The starting design was a 68-residue helical minibinder that lay with its first and third helices against an MPN domain-containing protein from an Acidobacteriota bacterium.

Target sequence: MISLSKDLMERIRSHGRETYPEECVGALLGRKGEPAHVVSVERIDNIRTAERARRYEISPQDYLRVEGLAAEKSLALLGFYHSHPDHPAAPSAYDREHAFPFFHYLVCAVAGGRPGDVTAWTLSEDTGEFEREPILEEEA

Starting binder sequence: MSEAKKELYILFGLMQKKELDGMSIEDMKKFIKENEEIKNKTKDPETKSIAQKLIRQLERKIKEKEAQ

The two are predicted to dock like this:
Amino acid sequence: MISLSKDLMERIRSHGRETYPEECVGALLGRKGEPAHVVSVERIDNIRTAERARRYEISPQDYLRVEGLAAEKSLALLGFYHSHPDHPAAPSAYDREHAFPFFHYLVCAVAGGRPGDVTAWTLSEDTGEFEREPILEEEA
Amino acid sequence: MSEAKKELYILFGLMQKKELDGMSIEDMKKFIKENEEIKNKTKDPETKSIAQKLIRQLERKIKEKEAQ
Repeated sequence: MISLSKDLMERIRSHGRETYPEECVGALLGRKGEPAHVVSVERIDNIRTAERARRYEISPQDYLRVEGLAAEKSLALLGFYHSHPDHPAAPSAYDREHAFPFFHYLVCAVAGGRPGDVTAWTLSEDTGEFEREPILEEEA
Repeated sequence: MSEAKKELYILFGLMQKKELDGMSIEDMKKFIKENEEIKNKTKDPETKSIAQKLIRQLERKIKEKEAQ
């Protein structure tokens, strides 16, 4: 289970709107636990050179940067979000291949440039498949 | 963050860019051995998971090259 404010949800949706028709990506920073509690989100440049409308990439430097930023704020890197332009808010086989089991993954659908559903997922080490988890959206 | 975990993130990023297509099987085997050493020594479960995922991806890539 992962919790975040409506303001942070809107920041994710706005990012997906801005990069449409390409995928956006960003980091989730916060406190581990049940629920994992997101405190801030950090945009990451999608460095994918091809298929950016359905693929994203994170540079090694960006992994290190967001890990360092989390540590500076006494927070943890909880995971990432990305958008799916004109596709459902569900992870692809590509997303599964590039995921780690210790991160949370949020997927934001952006249909025709309009952000909509946001879903949350974790990768099971036992099955190698994504499992849906609830989002607890806080009023603030 | 440990130096080992930083190194694994860098290597994982290179693998996402498909730079392994130009790497020799001998170099891939060397990276597998290095990642196995990290996996066996680390007490950090995230570092262990990264190393294990990299080993699996390298092993699959070796199989693909050997089948060509």

All structures and binding effects here are model predictions, and experiments might show otherwise.

On binder helix 1, Lys5 and Tyr9 made polar contacts with target Glu67, while Phe12 rested on target His98 and Phe100. Helix 3 followed a target loop, with Ser49 and Ile50 covering the rings of target Phe100, Pro101 and Phe102. Binder Lys53 hydrogen-bonded to the target backbone, and binder Glu46 and Arg60 formed salt bridges with target Lys32 and Glu97, respectively.

With F12W, the predicted interaction was essentially undisturbed. Phe12 had touched target His98 and Phe100, and tryptophan would preserve its aromatic character, but the mutant could not be placed reliably. The starting design remained the running best.

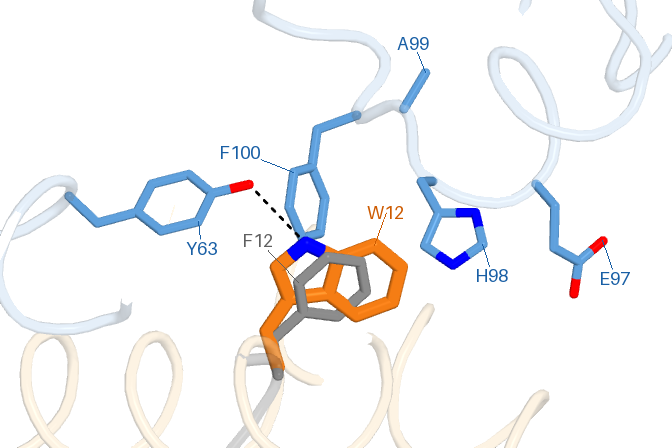
F12W is shown near target Tyr63, His98 and Phe100, with the old side chain gray, the new one orange and target residues blue. The close-ups each come from a single predicted structure, whose polar contacts are dashed; a bond that most other predictions lack is treated as absent in the text.

Given Q16Y, E46I and K53M, the binder was expected to bind worse. Gln16 had touched target His98, and the other two mutations removed the groups that bonded to target Lys32 and the target backbone. Those losses may have mattered, although the new arrangement was uncertain.

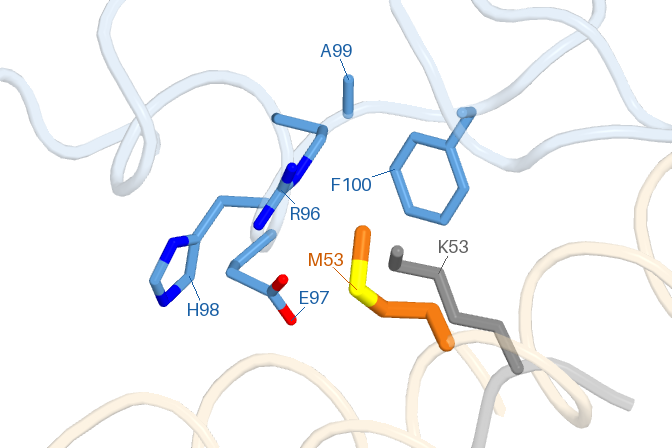
K53M is shown beside target Glu97, Ala99 and Phe100.

As far as predicted binding went, combining F12W, S49A and I50M was beneficial, and this mutant became the running best. Trp12 lay against target Tyr63 and Phe100, Ala49 kept contact with target Phe102, and Met50 covered both phenylalanines as isoleucine had. Binder Tyr9 also reached target Leu64. Since F12W alone had been neutral, the gain apparently needed one or both helix 3 mutations; flexible methionine perhaps accommodated the larger ring.

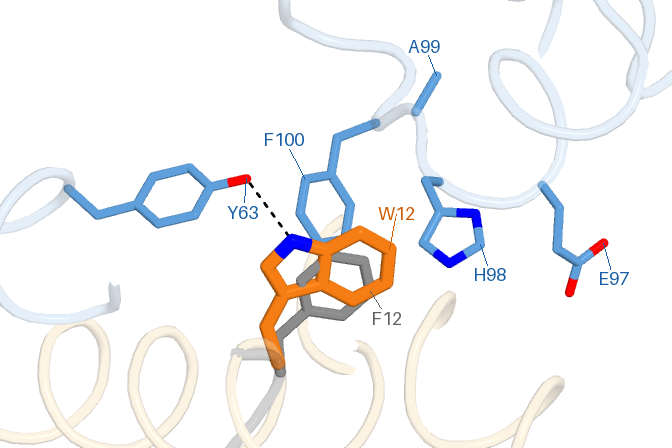
F12W is shown with target Tyr63, His98 and Phe100.

For G13K with Q16I, the prediction was greatly weakened binding relative to the running best. Gln16 had been hydrogen-bonded to the backbone of target Ile58, a bond isoleucine's side chain cannot make. Gly13 had grazed target Pro60, so lysine may have lacked room, but no dependable pose emerged.

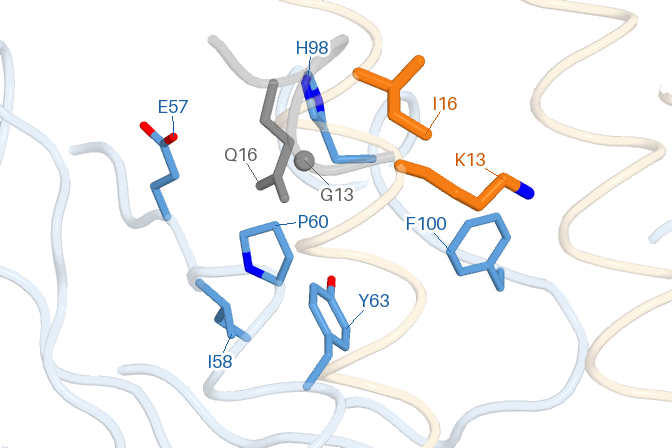
G13K and Q16I are laid onto the earlier pose, near target Ile58 and Pro60.

Within the binding region, A49S, Q57N and R60K together favored modelled binding and were carried forward. Ser49 exchanged packing against target Phe102 for a hydrogen bond to target Glu125. The shorter Asn57 held only the backbone of target Glu97, and Lys60 gave up arginine's salt bridge to that residue. The new serine bond may have outweighed these losses, but its contribution was not isolated.

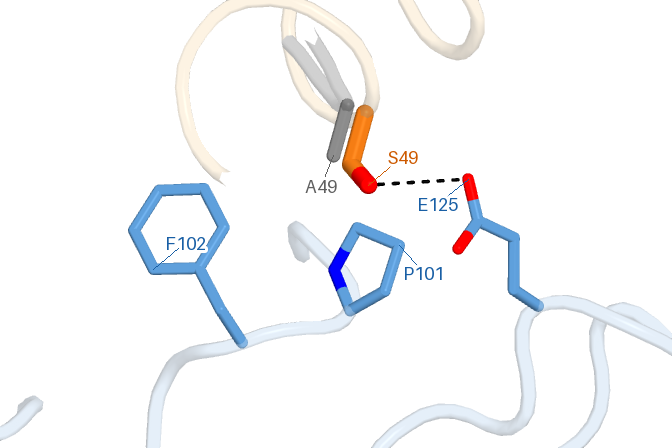
A49S is shown with target Pro101, Phe102 and Glu125.

All told, the K53R mutant was predicted to bind far more weakly. Lys53 had donated hydrogen bonds to the backbone of target Arg96, Glu97 and Ala99. Arginine kept the charge yet yielded no reliable placement, suggesting that these carbonyls suited a compact ammonium group better than a broad, flat guanidinium.

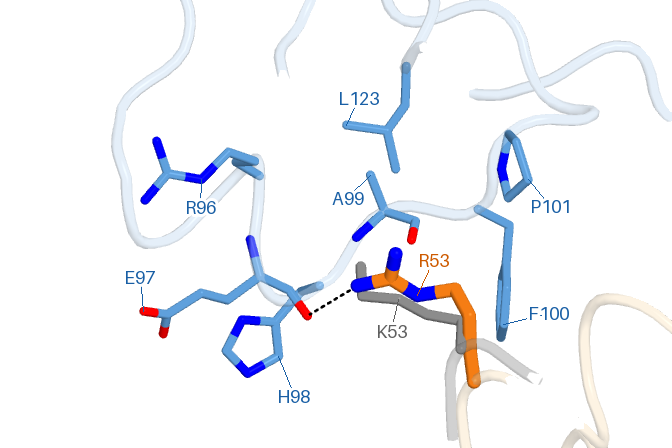
K53R is shown among target Arg96, Glu97 and Ala99.

Due to I10F, E46I and S49L, the computed interaction was severely undermined. Ile10 had lacked a steady partner, but Glu46 and Ser49 had bonded to target Lys32 and Glu125. Hydrocarbon side chains can replace neither bond, a plausible cause, though the mutant's geometry remained unresolved.

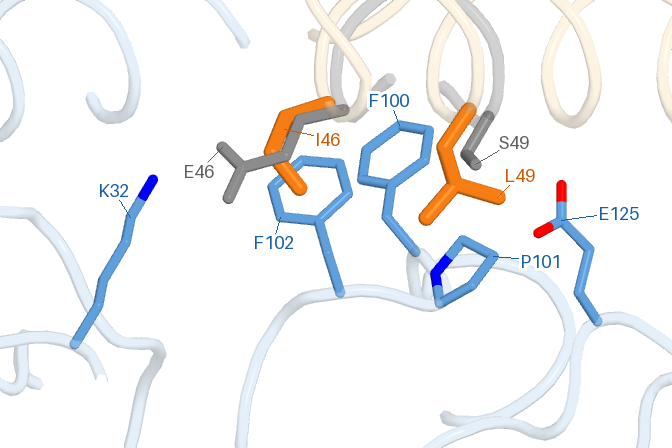
E46I and S49L are laid onto the earlier pose, near target Lys32, Phe102 and Glu125.

Given S49Y alone, the binder was expected to bind far worse. Serine had held its hydroxyl close to the helix, within reach of target Glu125. Tyrosine carries that group beyond a bulky ring and probably crowded the target loop, although no trustworthy pose confirmed this.

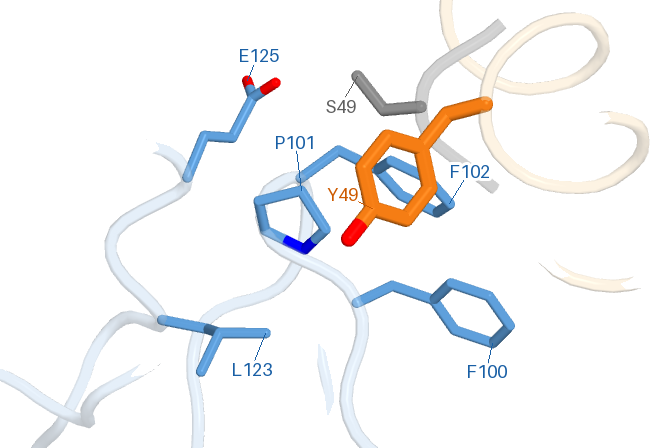
S49Y is shown beside target Pro101, Phe102 and Glu125.

For predicted binding, G13I with Q16S was highly detrimental. In the running best, Gln16 hydrogen-bonded to target Glu57 and leaned on target Pro60. The mutant's position was uncertain, but serine may have fallen short of those partners, or branched isoleucine may have overfilled the space left by binder Gly13.

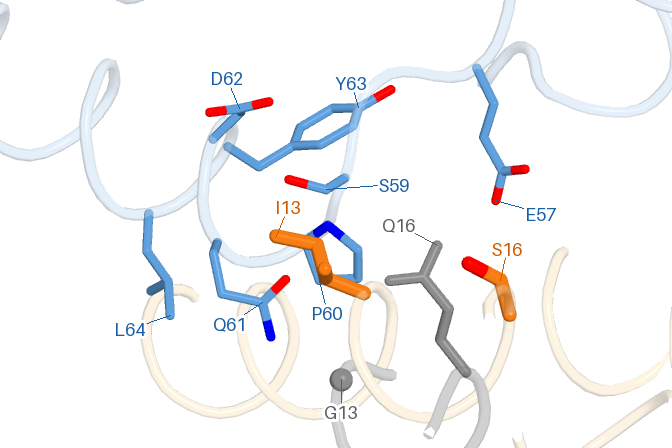
G13I and Q16S are laid onto the earlier pose, near target Glu57 and Pro60.

The prediction for S49N, K53R and L54I was much weaker binding than the running best. These mutations altered the binder's partners for target Glu125, the backbone around target Glu97, and target Phe100, and no convincing complex resulted. K53R had been damaging alone and could account for the decline, so little could be inferred about the others.

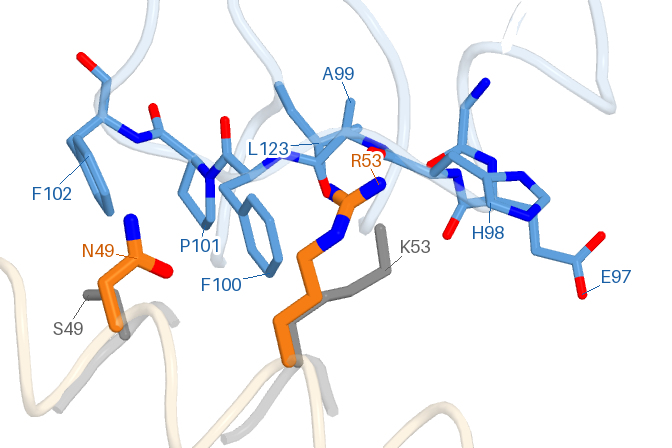
K53R and S49N are laid onto the earlier pose, near target Glu97, Ala99 and Phe102.

On the binding face of helix 3, S49N, M50F and N57H strongly disfavored modelled binding. Met50 had fitted against target Phe100 and Phe102, where a rigid ring might adapt less readily. The hydrogen bonds from binder Ser49 and Asn57 were also at risk, but without a credible pose the cause stayed open.

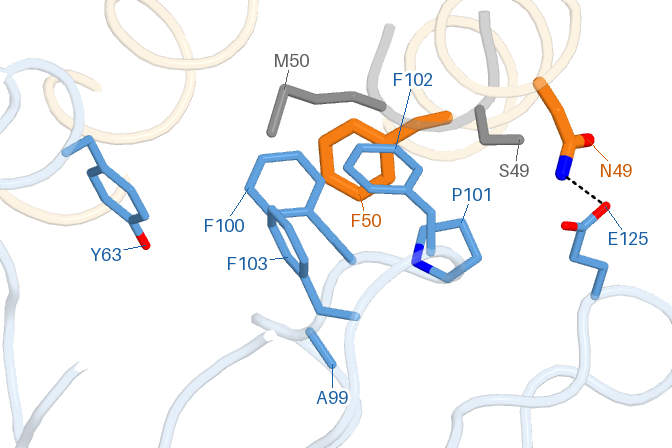
M50F and S49N are shown with target Phe100, Phe102 and Glu125.

Overall, the I10Q mutant was predicted to bind more strongly, and it became the running best. Ile10 had made no lasting contact, and Gln10 only brushed target Pro60 and Leu64, while binder Lys53 gained contact with target Pro101. These small changes did not clearly explain the gain; a polar side chain may simply have suited this edge of the interface.

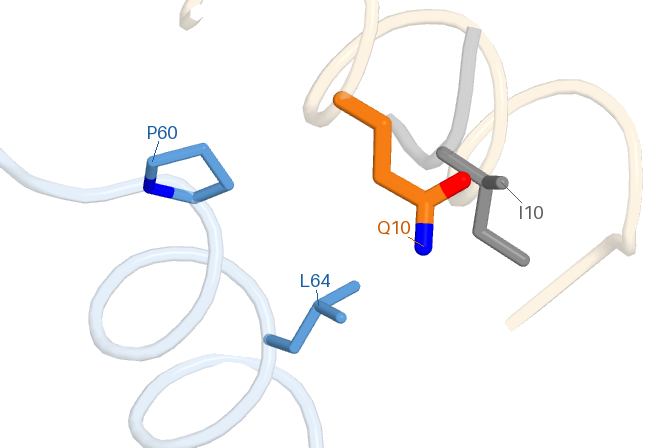
I10Q is shown near target Pro60 and Leu64.

Due to S49A and N57Q, the computed interaction was reinforced, and both mutations were kept. Ala49 traded the bond to target Glu125 for packing against target Pro101 and Phe102. Gln57 retained the backbone bond to target Glu97 and also lay against that residue, while binder Leu8 and Gln16 reached target Phe100 and His98, respectively. Both mutations reversed parts of an earlier gain, so either that gain had owed more to R60K or the preferences here depended on the surrounding sequence.

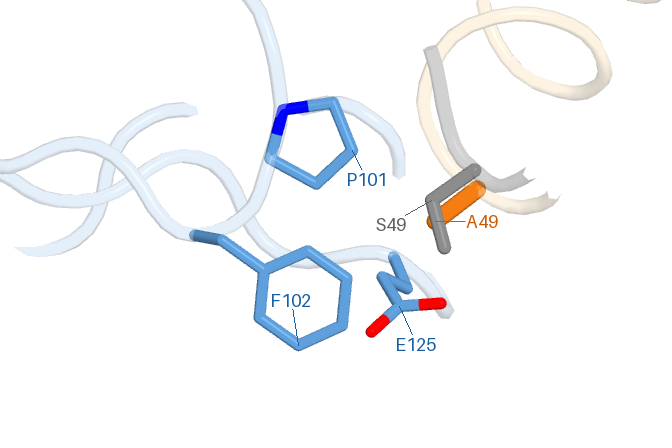
S49A is shown with target Pro101, Phe102 and Glu125.

Given L20F, Q57L and K61E, the binder was expected to bind much worse. Leu57 lost the hydrogen bond to the backbone of target Glu97, and Glu61 replaced that residue's salt-bridge partner with a like charge. Phe20 found no steady contact. Binder Lys60 took up a salt bridge to target Glu97, apparently without making good the losses.

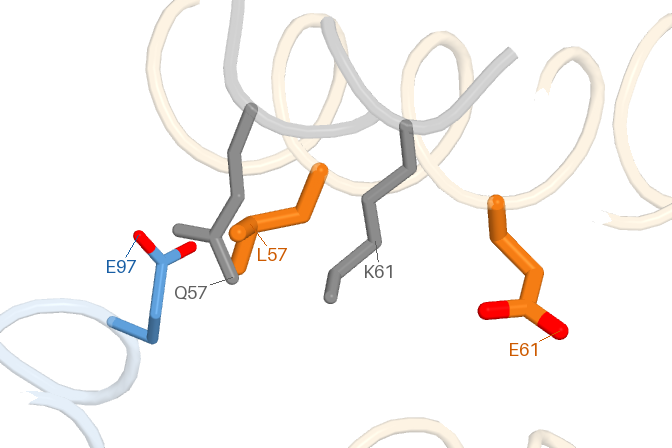
Q57L and K61E are shown with target Glu97.

As far as predicted binding went, Q10E, L20F and M50Q were together very detrimental. The binder shifted, with Glu10 skimming target Pro60 and Phe20 meeting target Glu97. Met50 had covered target Phe100, whereas Gln50 lay on target Phe102, and binder Leu8 also left target Phe100. Loss of nonpolar cover on that ring was a likely contributor.

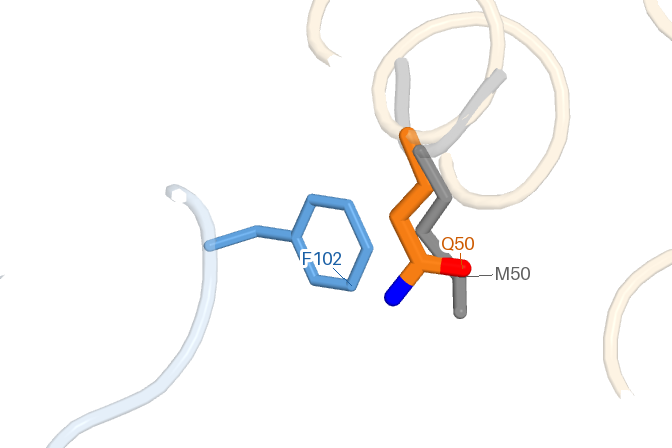
M50Q is shown near target Phe102, with the old binder laid onto the new pose.

For L20Q, D21E and E46K, the prediction was sharply weakened binding relative to the running best. Binder Asp21 had sat near the like charge of target Glu97, and neither new loop residue held a contact. Lys46 still touched target Phe102 but lost the salt bridge to target Lys32, and the binder moved. The charge reversal was a plausible cause, though it was not tested alone.

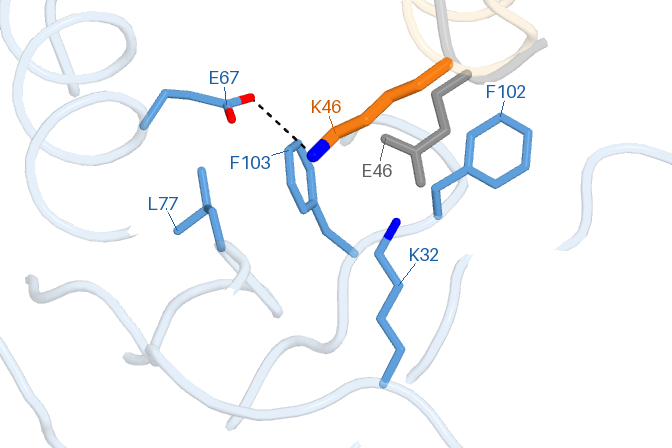
E46K is shown with target Lys32, Glu67 and Phe102.

The best design overall was the one reached through S49A and N57Q. It differed from the start by I10Q, F12W, S49A, I50M and R60K, and was predicted to bind far better, with a confidently modelled interface.

Final binder sequence: MSEAKKELYQLWGLMQKKELDGMSIEDMKKFIKENEEIKNKTKDPETKAMAQKLIRQLEKKIKEKEAQ

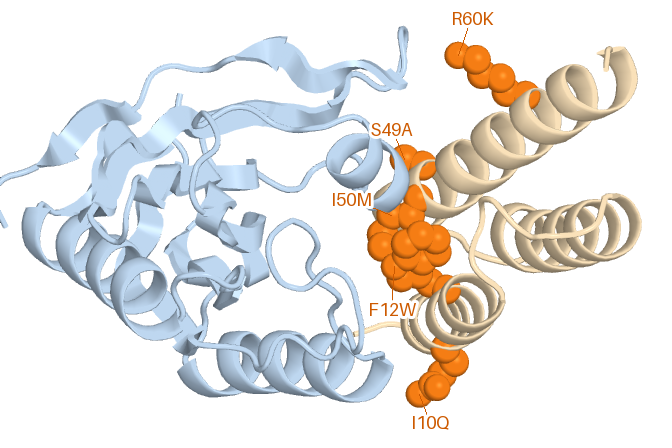
The final complex is shown with the target pale blue, the binder pale orange and the side chains that differ from the start as orange spheres.

The predictions favored a binder that covered target Phe100 with nonpolar side chains, here Leu8, Trp12, Met50 and Leu54, and set a small residue, alanine or serine, at position 49 beside target Pro101 and Phe102. Around this patch they favored polar partners: Lys53 for the target's backbone carbonyls, Glu46 for target Lys32, and Gln57 and Lys61 for target Glu97. Glutamine suited binder positions 10 and 16, while binder Lys5 and Tyr9, never varied, held target Glu67.

The clearest things to avoid were arginine at binder position 53 and a bulky ring at 49. Combined mutations also argued, less directly, against enlarging binder Gly13, replacing Gln16, making position 50 polar or aromatic, and removing the binder's partners for target Lys32 and Glu97.